Engineer: The target is the alkyl hydroperoxide reductase AhpD from Rhodospirillum centenum: MSIEALKARLPDYAKDLRLNLGSVLTTSSLKPGQVWGAAIAAAYAARNDDVTRAIVAEAAQHLDAAGLTAAKAAGAIMGMNNVYYRTVHLSGNADFKKIPARLRMNVIGNPGVEKVDFELWSLAASAVNGCGMCIEAHEREVMHKGMSTENIQDAVRIAAVIHAVATVLDAEAALSGQDGSTAVAA

The starting binder is a nanobody: EVQLVESGGGLVQPGGSLRLSCAASGFIFFYFAISWVRQAPGKGLEWIGRISMFDGTVYNPSLKSLVTISRDNSKNTLYLQMNSLRAEDTATYYCATDNDGYDDDEFAYWGQGTTVTVSS

A model of the two together, with the target as the first chain:
Amino acid sequence: MSIEALKARLPDYAKDLRLNLGSVLTTSSLKPGQVWGAAIAAAYAARNDDVTRAIVAEAAQHLDAAGLTAAKAAGAIMGMNNVYYRTVHLSGNADFKKIPARLRMNVIGNPGVEKVDFELWSLAASAVNGCGMCIEAHEREVMHKGMSTENIQDAVRIAAVIHAVATVLDAEAALSGQDGSTAVAA
Amino acid sequence: EVQLVESGGGLVQPGGSLRLSCAASGFIFFYFAISWVRQAPGKGLEWIGRISMFDGTVYNPSLKSLVTISRDNSKNTLYLQMNSLRAEDTATYYCATDNDGYDDDEFAYWGQGTTVTVSS
């Protein structure tokens, strides 16, 4: 699955997303490896098979094996942490704040790439998953390591577009695979 | 890569107060609760308390009236305020991540410690 094949599957009502998918991956304040790592982490969070295949396949031209593994790990571990820490934040039960999480997350301390990159990719996944406290924490870390607000905005733009593309592709697949009289054609 | 660095120790008179700092780096600080632990000369480790990302604190009941733990997320720094210090508070003070070790052992990362001496 190529990025161009992915774009071709977006219906005309999603034309803006087709154009945005092209631009957020090619025109950025981020280095190419940073762009594609953020895209992988966001794709993991968005959980569409075709988006994931296309993004990881293209990212392999911009990241070495350690970078690919770390970007996948960022998406994977944020899939856990974004649920857990959003729950701790939103819960009215103050005891959640006192009890250890009992979840292993050693990859965050030792991701196998520059930590600023892993933190940026974790921010992208956290944006898709909507964990406000995780977003704030990752943002603080990358800014402390010298990234600008514009750099962070570009990672969030990647996350937003990938999530929206996944949304359209999932919905269109469900509608085309739906057996019955209520299907909405693209 | 994860580093915890304590500071602010030193000599203080009985009845005095002291604030220790723990500077954290490598993003584990946010996802893990961080504890203060002390070790008096010739004694074992004594857990003082911990703080979570929401400023929720838990203290050792025997030390609760003497200490306050706080944090400043803008500085990635944890603080231990100690008041009414006595000679028995002489110890090396560590910060450690209150990790939820899957099988038991909670502290995956430790600082090198800062020494507090309470003496006339």
């Amino acid at each position: 699955m190529s990025i161009e094949a992915l774009k071709a599957r977006l219906p005309d009502y999603a034309k803006d997303l087709r154009l945005n998918l092209g631009s957020v991956l090619t025109t950025s304040s981020l280095k190419p490896g940073q762009v594609w790592g953020a895209a992988i982490a966001a794709a993991y969070a968005a959980r569409n098979d075709d988006v994931t295949r296309a993004i990881v396949a293209e990212a392999a031209q911009h990241l070495d094996a350690a970078g690919l593994t770390a970007a996948k790990a960022a998406g994977a571990i944020m899939g856990m942490n974004n649920v857990y820490y959003r729950t701790v934040h939103l819960s009215g039960n103050a005891d959640f704040k006192k009890i250890p999480a009992r979840l292993r997350m050693n990859v965050i301390g030792n991701p196998g790439v520059e930590k600023v990159d892993f933190e940026l990719w974790s921010l992208a996944a956290s944006a898709v998953n909507g964990c406000g406290m995780c977003i704030e924490a990752h943002e603080r870390e990358v800014m402390h390591k010298g990234m600008s607000t514009e750099n962070i905005q570009d990672a969030v733009r990647i996350a937003a577009v990938i999530h929206a593309v996944a949304t359209v592709l999932d919905a269109e697949a469900a509608l085309s695979g739906q057996d019955g009289s209520t299907a909405v054609a693209a | 890569e994860v580093q915890l660095v304590e500071s602010g120790g030193g000599l203080v008179q009985p009845g005095g107060s002291l604030r220790l700092s723990c500077a954290a780096s490598g993003f584990i600080f946010f996802y893990f609760a961080i504890s203060w632990v002390r070790q008096a000369p010739g004694k074992g480790l004594e857990w003082i308390g911990r703080i979570s990302m929401f400023d929720g604190t838990v203290y050792n009941p025997s030390l609760k009236s003497l200490v306050t733990i706080s944090r400043d997320n803008s500085k990635n720094t944890l603080y231990l305020q100690m008041n009414s210090l006595r000679a028995e508070d002489t110890a090396t003070y560590y910060c450690a991540t209150d990790n939820d070790g899957y099988d038991d052992d909670e502290f995956a990362y430790w600082g090198q410690g800062t020494t507090v001496t309470v003496s006339s």

Which part of the target matters here?

Analyst: The site combines helical residues, including Met78, Tyr85, Glu119 and His138, with a stretch from Lys97 to Gly109 whose middle is a loop. Numbering is sequential along each chain, with no antibody scheme. All structures and binding changes come from computational prediction, and none is measured in a lab.

Engineer: What comes of threonine in place of Ile28 and phenylalanine in place of Tyr31, in the binder's CDR1?

Analyst: The starting design, our first reference, has no reliable placement on the target, so neither old residue has assignable contacts. The pair is predicted to be neutral. The mutant's placement is also uncertain, and the reference stays.

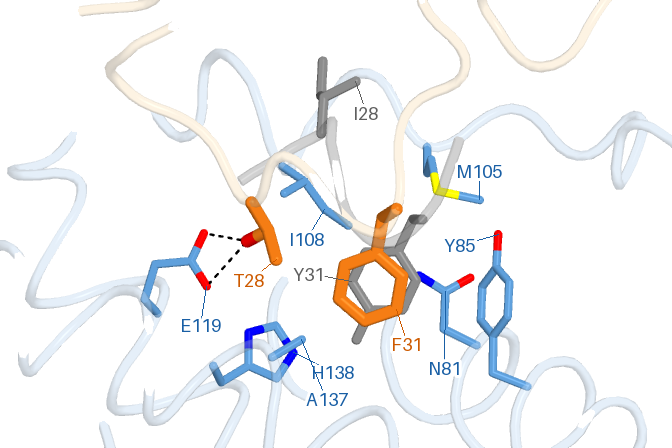
Threonine in place of Ile28 and phenylalanine in place of Tyr31, with old side chains gray, new ones orange, and target residues such as Tyr85, Glu119 and His138 blue. Throughout, dashed lines are the polar contacts of just the one model drawn; a bond that most other predictions lack is treated as absent in the text.

Engineer: And lysine in place of Phe32 in CDR1, with histidine in place of Tyr102 in CDR3?

Analyst: That is predicted to be deleterious. Neither design docks convincingly, so contacts cannot explain why.

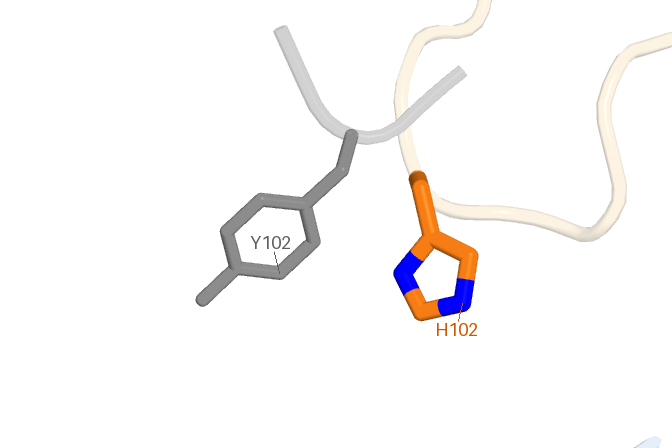
Histidine in place of Tyr102, with the old binder laid onto the new pose and no target residue close enough to draw.

Engineer: What about glutamate in place of Ser52 and tyrosine in place of Met53, in CDR2?

Analyst: The prediction is neutral, again without a dependable complex to interpret. Neither edit is kept.

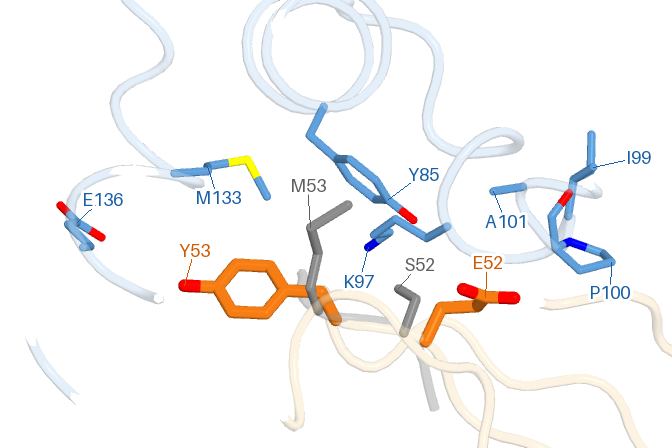
Glutamate in place of Ser52 and tyrosine in place of Met53, with target Tyr85, Lys97 and Pro100.

Engineer: How about serine in place of Met53, with phenylalanine in place of Asn99 in CDR3?

Analyst: This mutant is predicted to bind more tightly and becomes the reference. It has a defined placement: Phe99 forms a backbone-to-backbone hydrogen bond with target Met105 and rests against target Asn106 and Gly109, while Ser53 grazes target Tyr85. The ring may supply a nonpolar contact and the serine may relieve crowding, but their contributions cannot be separated.

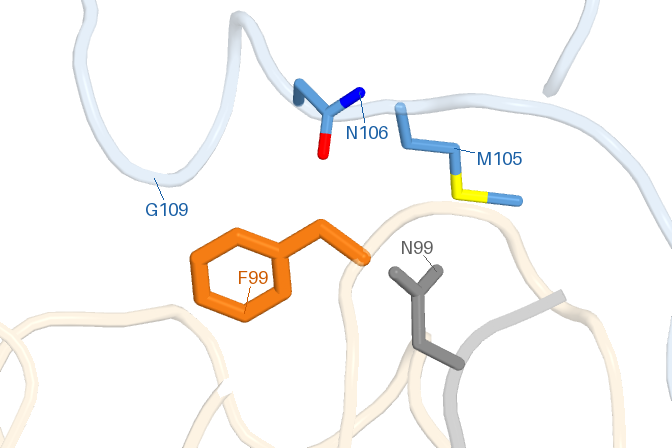
Phenylalanine in place of Asn99, with target Met105, Asn106 and Gly109 and the old binder laid onto the new pose.

Engineer: From there, what of glutamine in place of Gly56 in CDR2 and isoleucine in place of Asp100 in CDR3?

Analyst: Gly56 brushes target Lys97, and Asp100 lies against target Arg104. The edits are predicted to be harmful, and the placement becomes uncertain. Losing glycine's flexibility or an acid beside the arginine could be responsible.

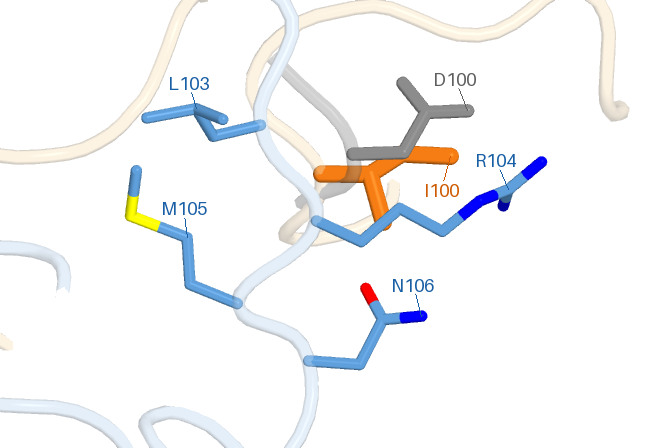
Isoleucine in place of Asp100, with target Leu103, Arg104, Met105 and Asn106.

Engineer: Suppose we have leucine in place of both Ile28 and Tyr31?

Analyst: Ile28 touches target Glu119, Ala137, His138 and Glu141. Tyr31 nestles among target Met78, Asn81, Tyr85, Met105, Ile108, Cys134 and His138, hydrogen bonding to His138 and, through its backbone, to Tyr85. The mutant is predicted to bind much more weakly. No reliable complex remains; leucine probably fills that pocket less well than a flat ring, though either edit could contribute.

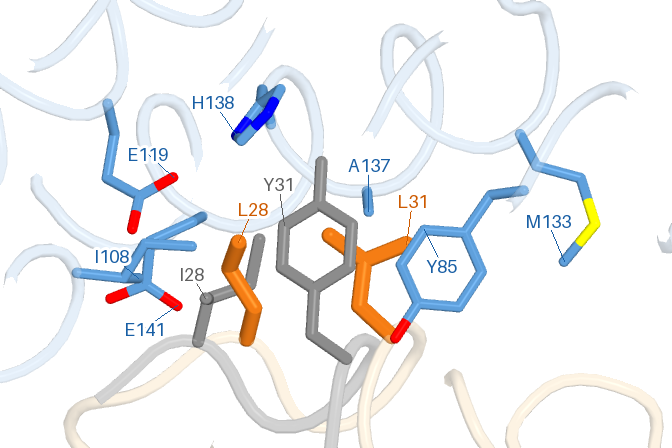
Leucine in place of Ile28 and Tyr31, with target Tyr85, Ile108, Glu119 and His138.

Engineer: And phenylalanine in place of Tyr31, with threonine in place of Ser52?

Analyst: Tyr31 occupies that pocket, and Ser52 hydrogen bonds to the backbone of target Lys97. Together the edits are predicted to be neutral, so the reference stands. Phe31 stays in the pocket without the bond to target His138, while Thr52 keeps its own bond and reaches target Lys98 and Pro100. A loss and a gain may cancel.

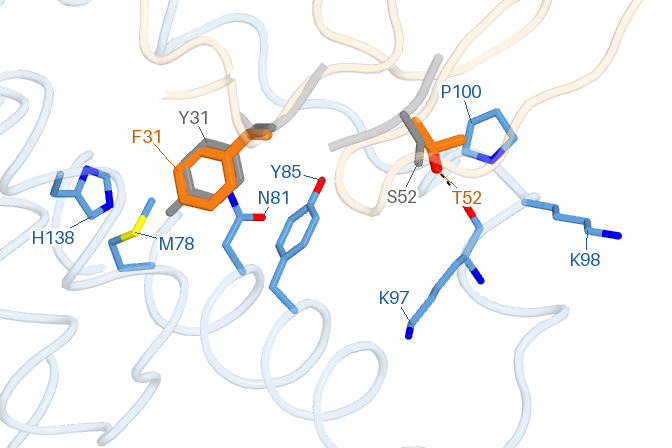
Phenylalanine in place of Tyr31 and threonine in place of Ser52, with target Tyr85, Lys97, Lys98 and His138.

Engineer: In CDR3, what about tryptophan in place of Phe99 and glutamine in place of Asp103?

Analyst: Phe99 meets target Met105, Asn106 and Gly109, and Asp103 touches target Pro100. The pair is predicted to be harmless, but is not kept. Trp99 trades the backbone bond with target Met105 for a hydrogen bond to Asn106 and adds contact with Ile108. Gln103 extends to target Arg102. There seems to be room for a larger ring.

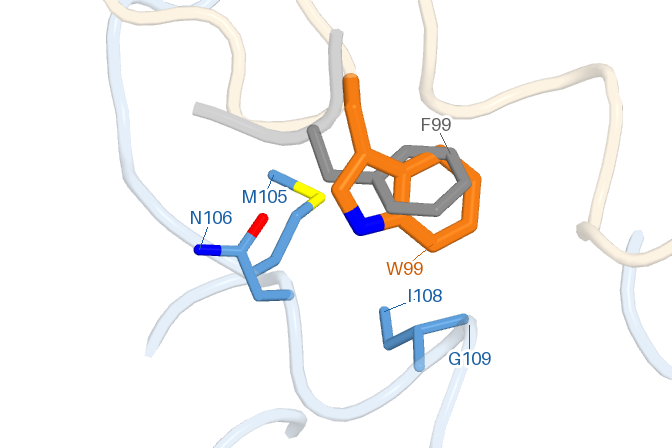
Tryptophan in place of Phe99, with target Met105, Asn106, Ile108 and Gly109.

Engineer: What about phenylalanine in place of Tyr31 with leucine in place of Phe99?

Analyst: The old residues hold the pocket and the target's Met105 to Gly109 segment, respectively. Weaker binding is predicted. Phe31 lacks the hydrogen bonds to target Tyr85 and His138, and Leu99 only skims target Asn106. Neighboring CDR3 residues gain backbone bonds to the target loop, apparently without making up the loss.

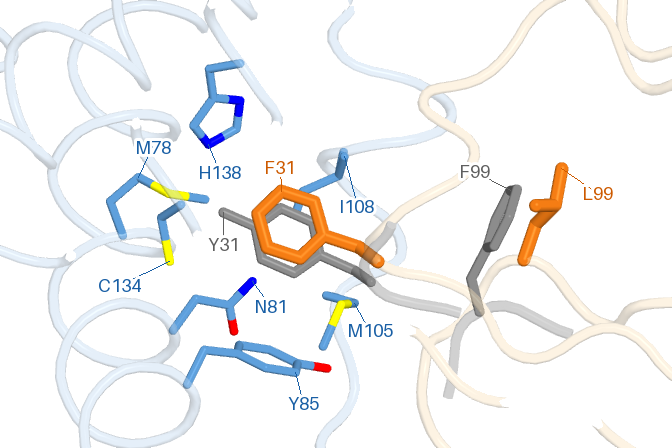
Phenylalanine in place of Tyr31 and leucine in place of Phe99, with target Tyr85, Met105, Ile108 and His138.

Engineer: And threonine in place of Ser52 alone?

Analyst: Ser52 offers just its bond to the backbone of target Lys97. The edit is predicted to be beneficial and joins the reference. Thr52 retains the bond and leans against target Lys97 and Lys98, likely because it adds a methyl group while keeping a hydroxyl. This also suggests that Phe31 offset the gain when the two were paired.

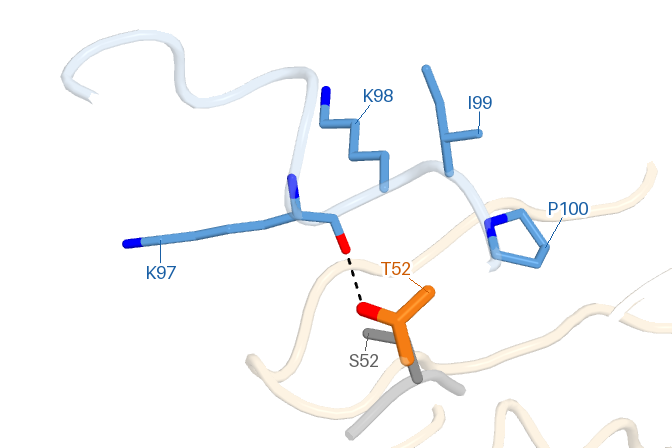
Threonine in place of Ser52, with target Lys97, Lys98, Ile99 and Pro100.

Engineer: How do isoleucine in place of Phe30 in CDR1 and tryptophan in place of Ser53 fare?

Analyst: Phe30 lies against target Tyr85, Met133 and Ala137, and Ser53 just reaches that tyrosine. The combination is predicted to be strongly deleterious. Ile30 loses target Tyr85, Trp53 meets target Arg140, and binder Tyr31 loses its backbone bond to Tyr85. Disruption around that target tyrosine, from either edit, is a plausible cause.

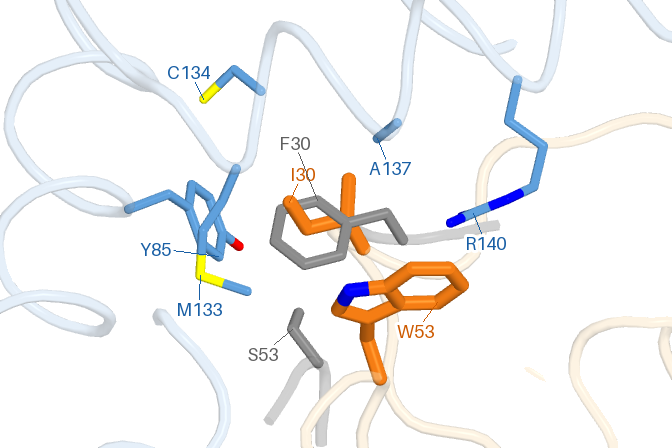
Isoleucine in place of Phe30 and tryptophan in place of Ser53, with target Tyr85, Met133, Ala137 and Arg140.

Engineer: What of tyrosine in place of Thr52 and tryptophan in place of Thr57, both in CDR2?

Analyst: Thr52 bonds to target Lys97 and touches Lys98, which binder Thr57 only brushes. This mutant is predicted to bind more weakly. Tyr52 spreads across target Lys97 through Pro100 but lacks the hydrogen bond, and Trp57 still makes little contact. Extra bulk may be a poor substitute for a well-placed hydroxyl.

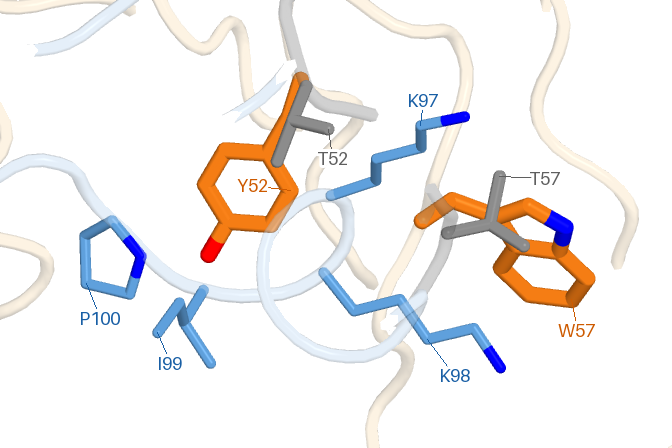
Tyrosine in place of Thr52 and tryptophan in place of Thr57, with target Lys97 through Pro100.

Engineer: And methionine in place of Tyr31?

Analyst: Tyr31 still fills the pocket lined by target Met78, Tyr85 and His138. This single edit is predicted to be very harmful, leaving no trustworthy placement. Hydrophobicity alone seems insufficient, and the pocket probably needs a rigid aromatic ring.

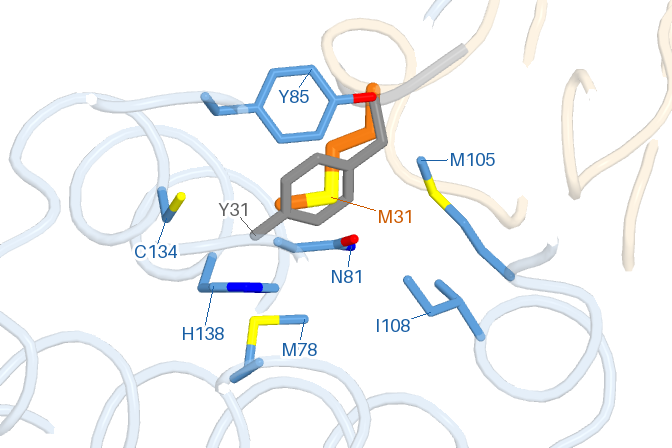
Methionine in place of Tyr31, with target Met78, Tyr85, Ile108 and His138.

Engineer: What about glycine in place of Asp100?

Analyst: In this reference, Asp100 has a salt bridge with target Arg104, a hydrogen bond to Asn106 and a backbone bond with Leu103. The edit is predicted to be neutral and is not kept. Gly100 and binder Gly101 pair with the backbones of target Arg104 and Leu103, and binder Tyr102 bonds to that arginine, perhaps compensating for the lost charge.

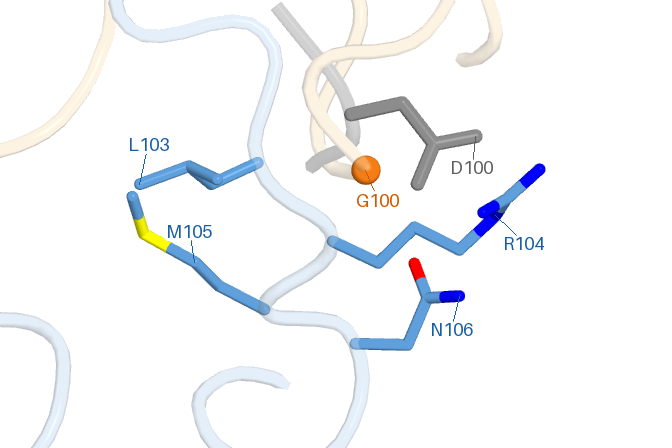
Glycine in place of Asp100, with target Leu103, Arg104, Met105 and Asn106.

Engineer: And glutamine in place of Tyr31, with aspartate in place of Gly101 in CDR3?

Analyst: Tyr31 has its usual pocket contacts, while Gly101 grazes target Pro100 and Arg102. Far weaker binding is predicted, with no dependable complex. That fits a need for the ring, although the aspartate could also interfere.

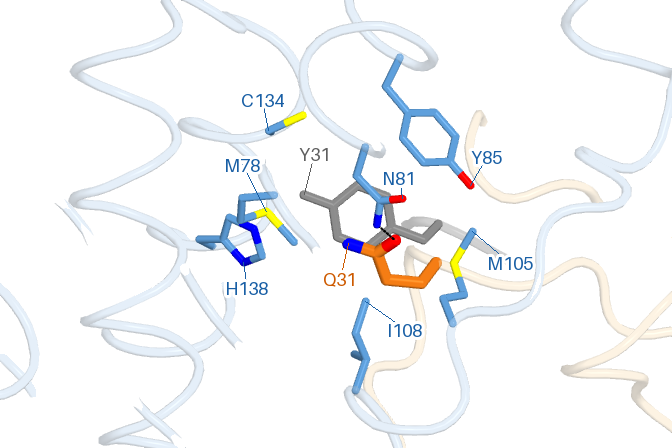
Glutamine in place of Tyr31, with target Met78, Asn81, Tyr85 and His138.

Engineer: What if phenylalanine in place of Tyr31 accompanies glycine in place of Asp100?

Analyst: The old side chains bond to target His138 and Arg104, respectively. The pair is predicted to be deleterious, though with some doubt. Phe31 remains in the pocket, and Gly100 pairs with the backbone of target Arg102. Giving up the histidine bond and the salt bridge together may cost more than is recovered.

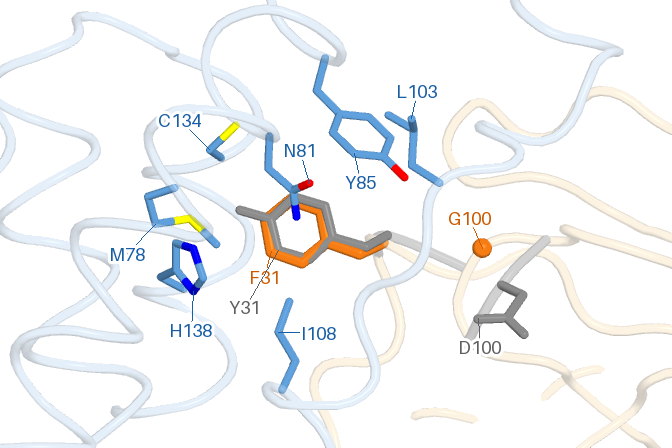
Phenylalanine in place of Tyr31 and glycine in place of Asp100, with target Tyr85, Leu103 and His138.

Engineer: On this reference, what of threonine in place of Ile28 and phenylalanine in place of Tyr31?

Analyst: Ile28 rests against target Glu119, Ala137 and His138, and Tyr31 sits in its pocket. The mutant is predicted to bind much more tightly and becomes the reference. Thr28 keeps those neighbors and hydrogen bonds to target Glu119 through both backbone and side chain, while Phe31 holds the pocket.

Only Thr28 separates this mutant from the earlier neutral one carrying Phe31 and Thr52, so it likely drives the gain by giving the glutamate a polar partner. The same pair is predicted to be neutral in the starting design, perhaps because these bonds need an already seated binder.

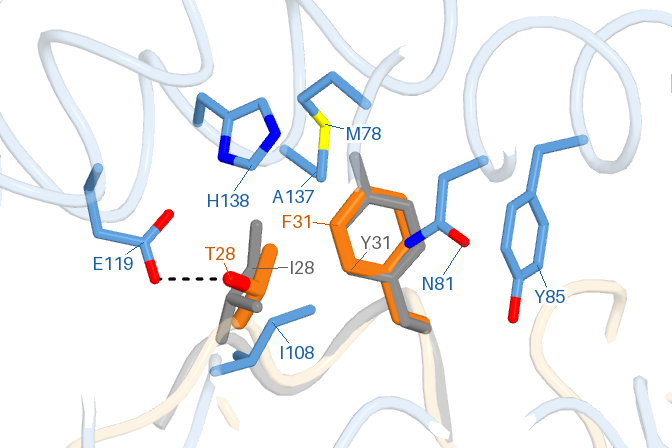
Threonine in place of Ile28 and phenylalanine in place of Tyr31, with target Tyr85, Glu119, Ala137 and His138.

Engineer: How about serine in place of Ala33 in CDR1 and alanine in place of Phe99?

Analyst: Ala33 touches target Pro100, and Phe99 engages target Met105, Asn106 and Gly109. These edits are predicted to be harmful. Ser33 scarcely reaches the proline, and Ala99 has no consistent contact. The missing ring is a likely cause, but the serine may share the blame.

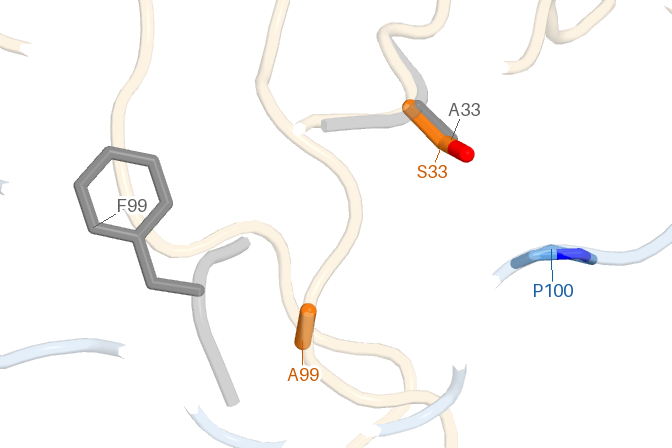
Serine in place of Ala33 and alanine in place of Phe99, with target Pro100 and the old binder laid onto the new pose.

Engineer: And asparagine in place of Asp100, with glutamate in place of Ala108 in CDR3?

Analyst: Asp100 forms its salt bridge with target Arg104, and Ala108 has no lasting contact. The predicted effect is neutral, so the reference stays. Asn100 still lies against the arginine and bonds to target Asn106, which Glu108 just brushes. The salt bridge again looks replaceable.

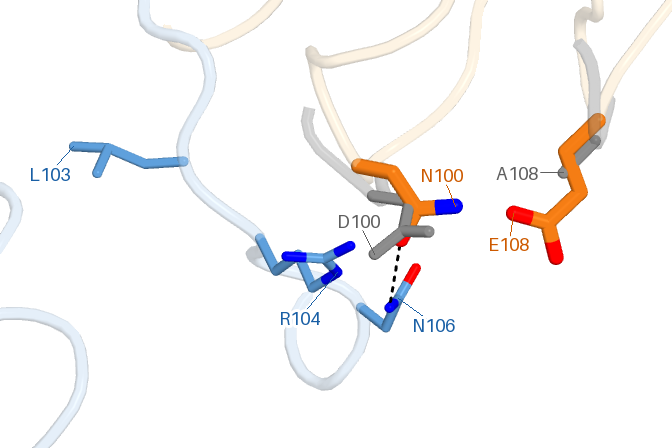
Asparagine in place of Asp100 and glutamate in place of Ala108, with target Leu103, Arg104 and Asn106.

Engineer: Which design comes out best overall?

Analyst: The one carrying Thr28, Phe31, Thr52, Ser53 and Phe99, which has a confidently modelled interface and is predicted to bind far more tightly than the start: EVQLVESGGGLVQPGGSLRLSCAASGFTFFFFAISWVRQAPGKGLEWIGRITSFDGTVYNPSLKSLVTISRDNSKNTLYLQMNSLRAEDTATYYCATDFDGYDDDEFAYWGQGTTVTVSS

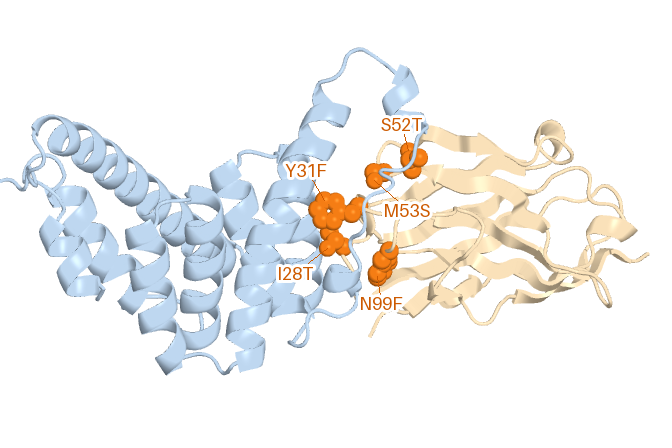
The whole final complex, with the target pale blue, the binder pale orange and side chains that differ from the start as orange spheres.

Engineer: So what does this target want from a binder?

Analyst: The predictions favor an aromatic ring at binder position 31, in the pocket around target Met78, Tyr85 and His138; tyrosine appears at least as suitable as phenylalanine. They favor another ring at 99, against target Asn106 and Gly109. Threonine suits 28, bonding to target Glu119, and 52, bonding to the backbone of target Lys97. Binder Phe30 and Phe54 also contact target Tyr85, though neither is examined alone, and position 100 can do without its charge when other bonds form.

The predictions argue against nonaromatic residues at 31 and, less certainly because those edits come in pairs, against aliphatic residues at 30 or 99 and bulky rings at 52 or 53 once the binder is seated.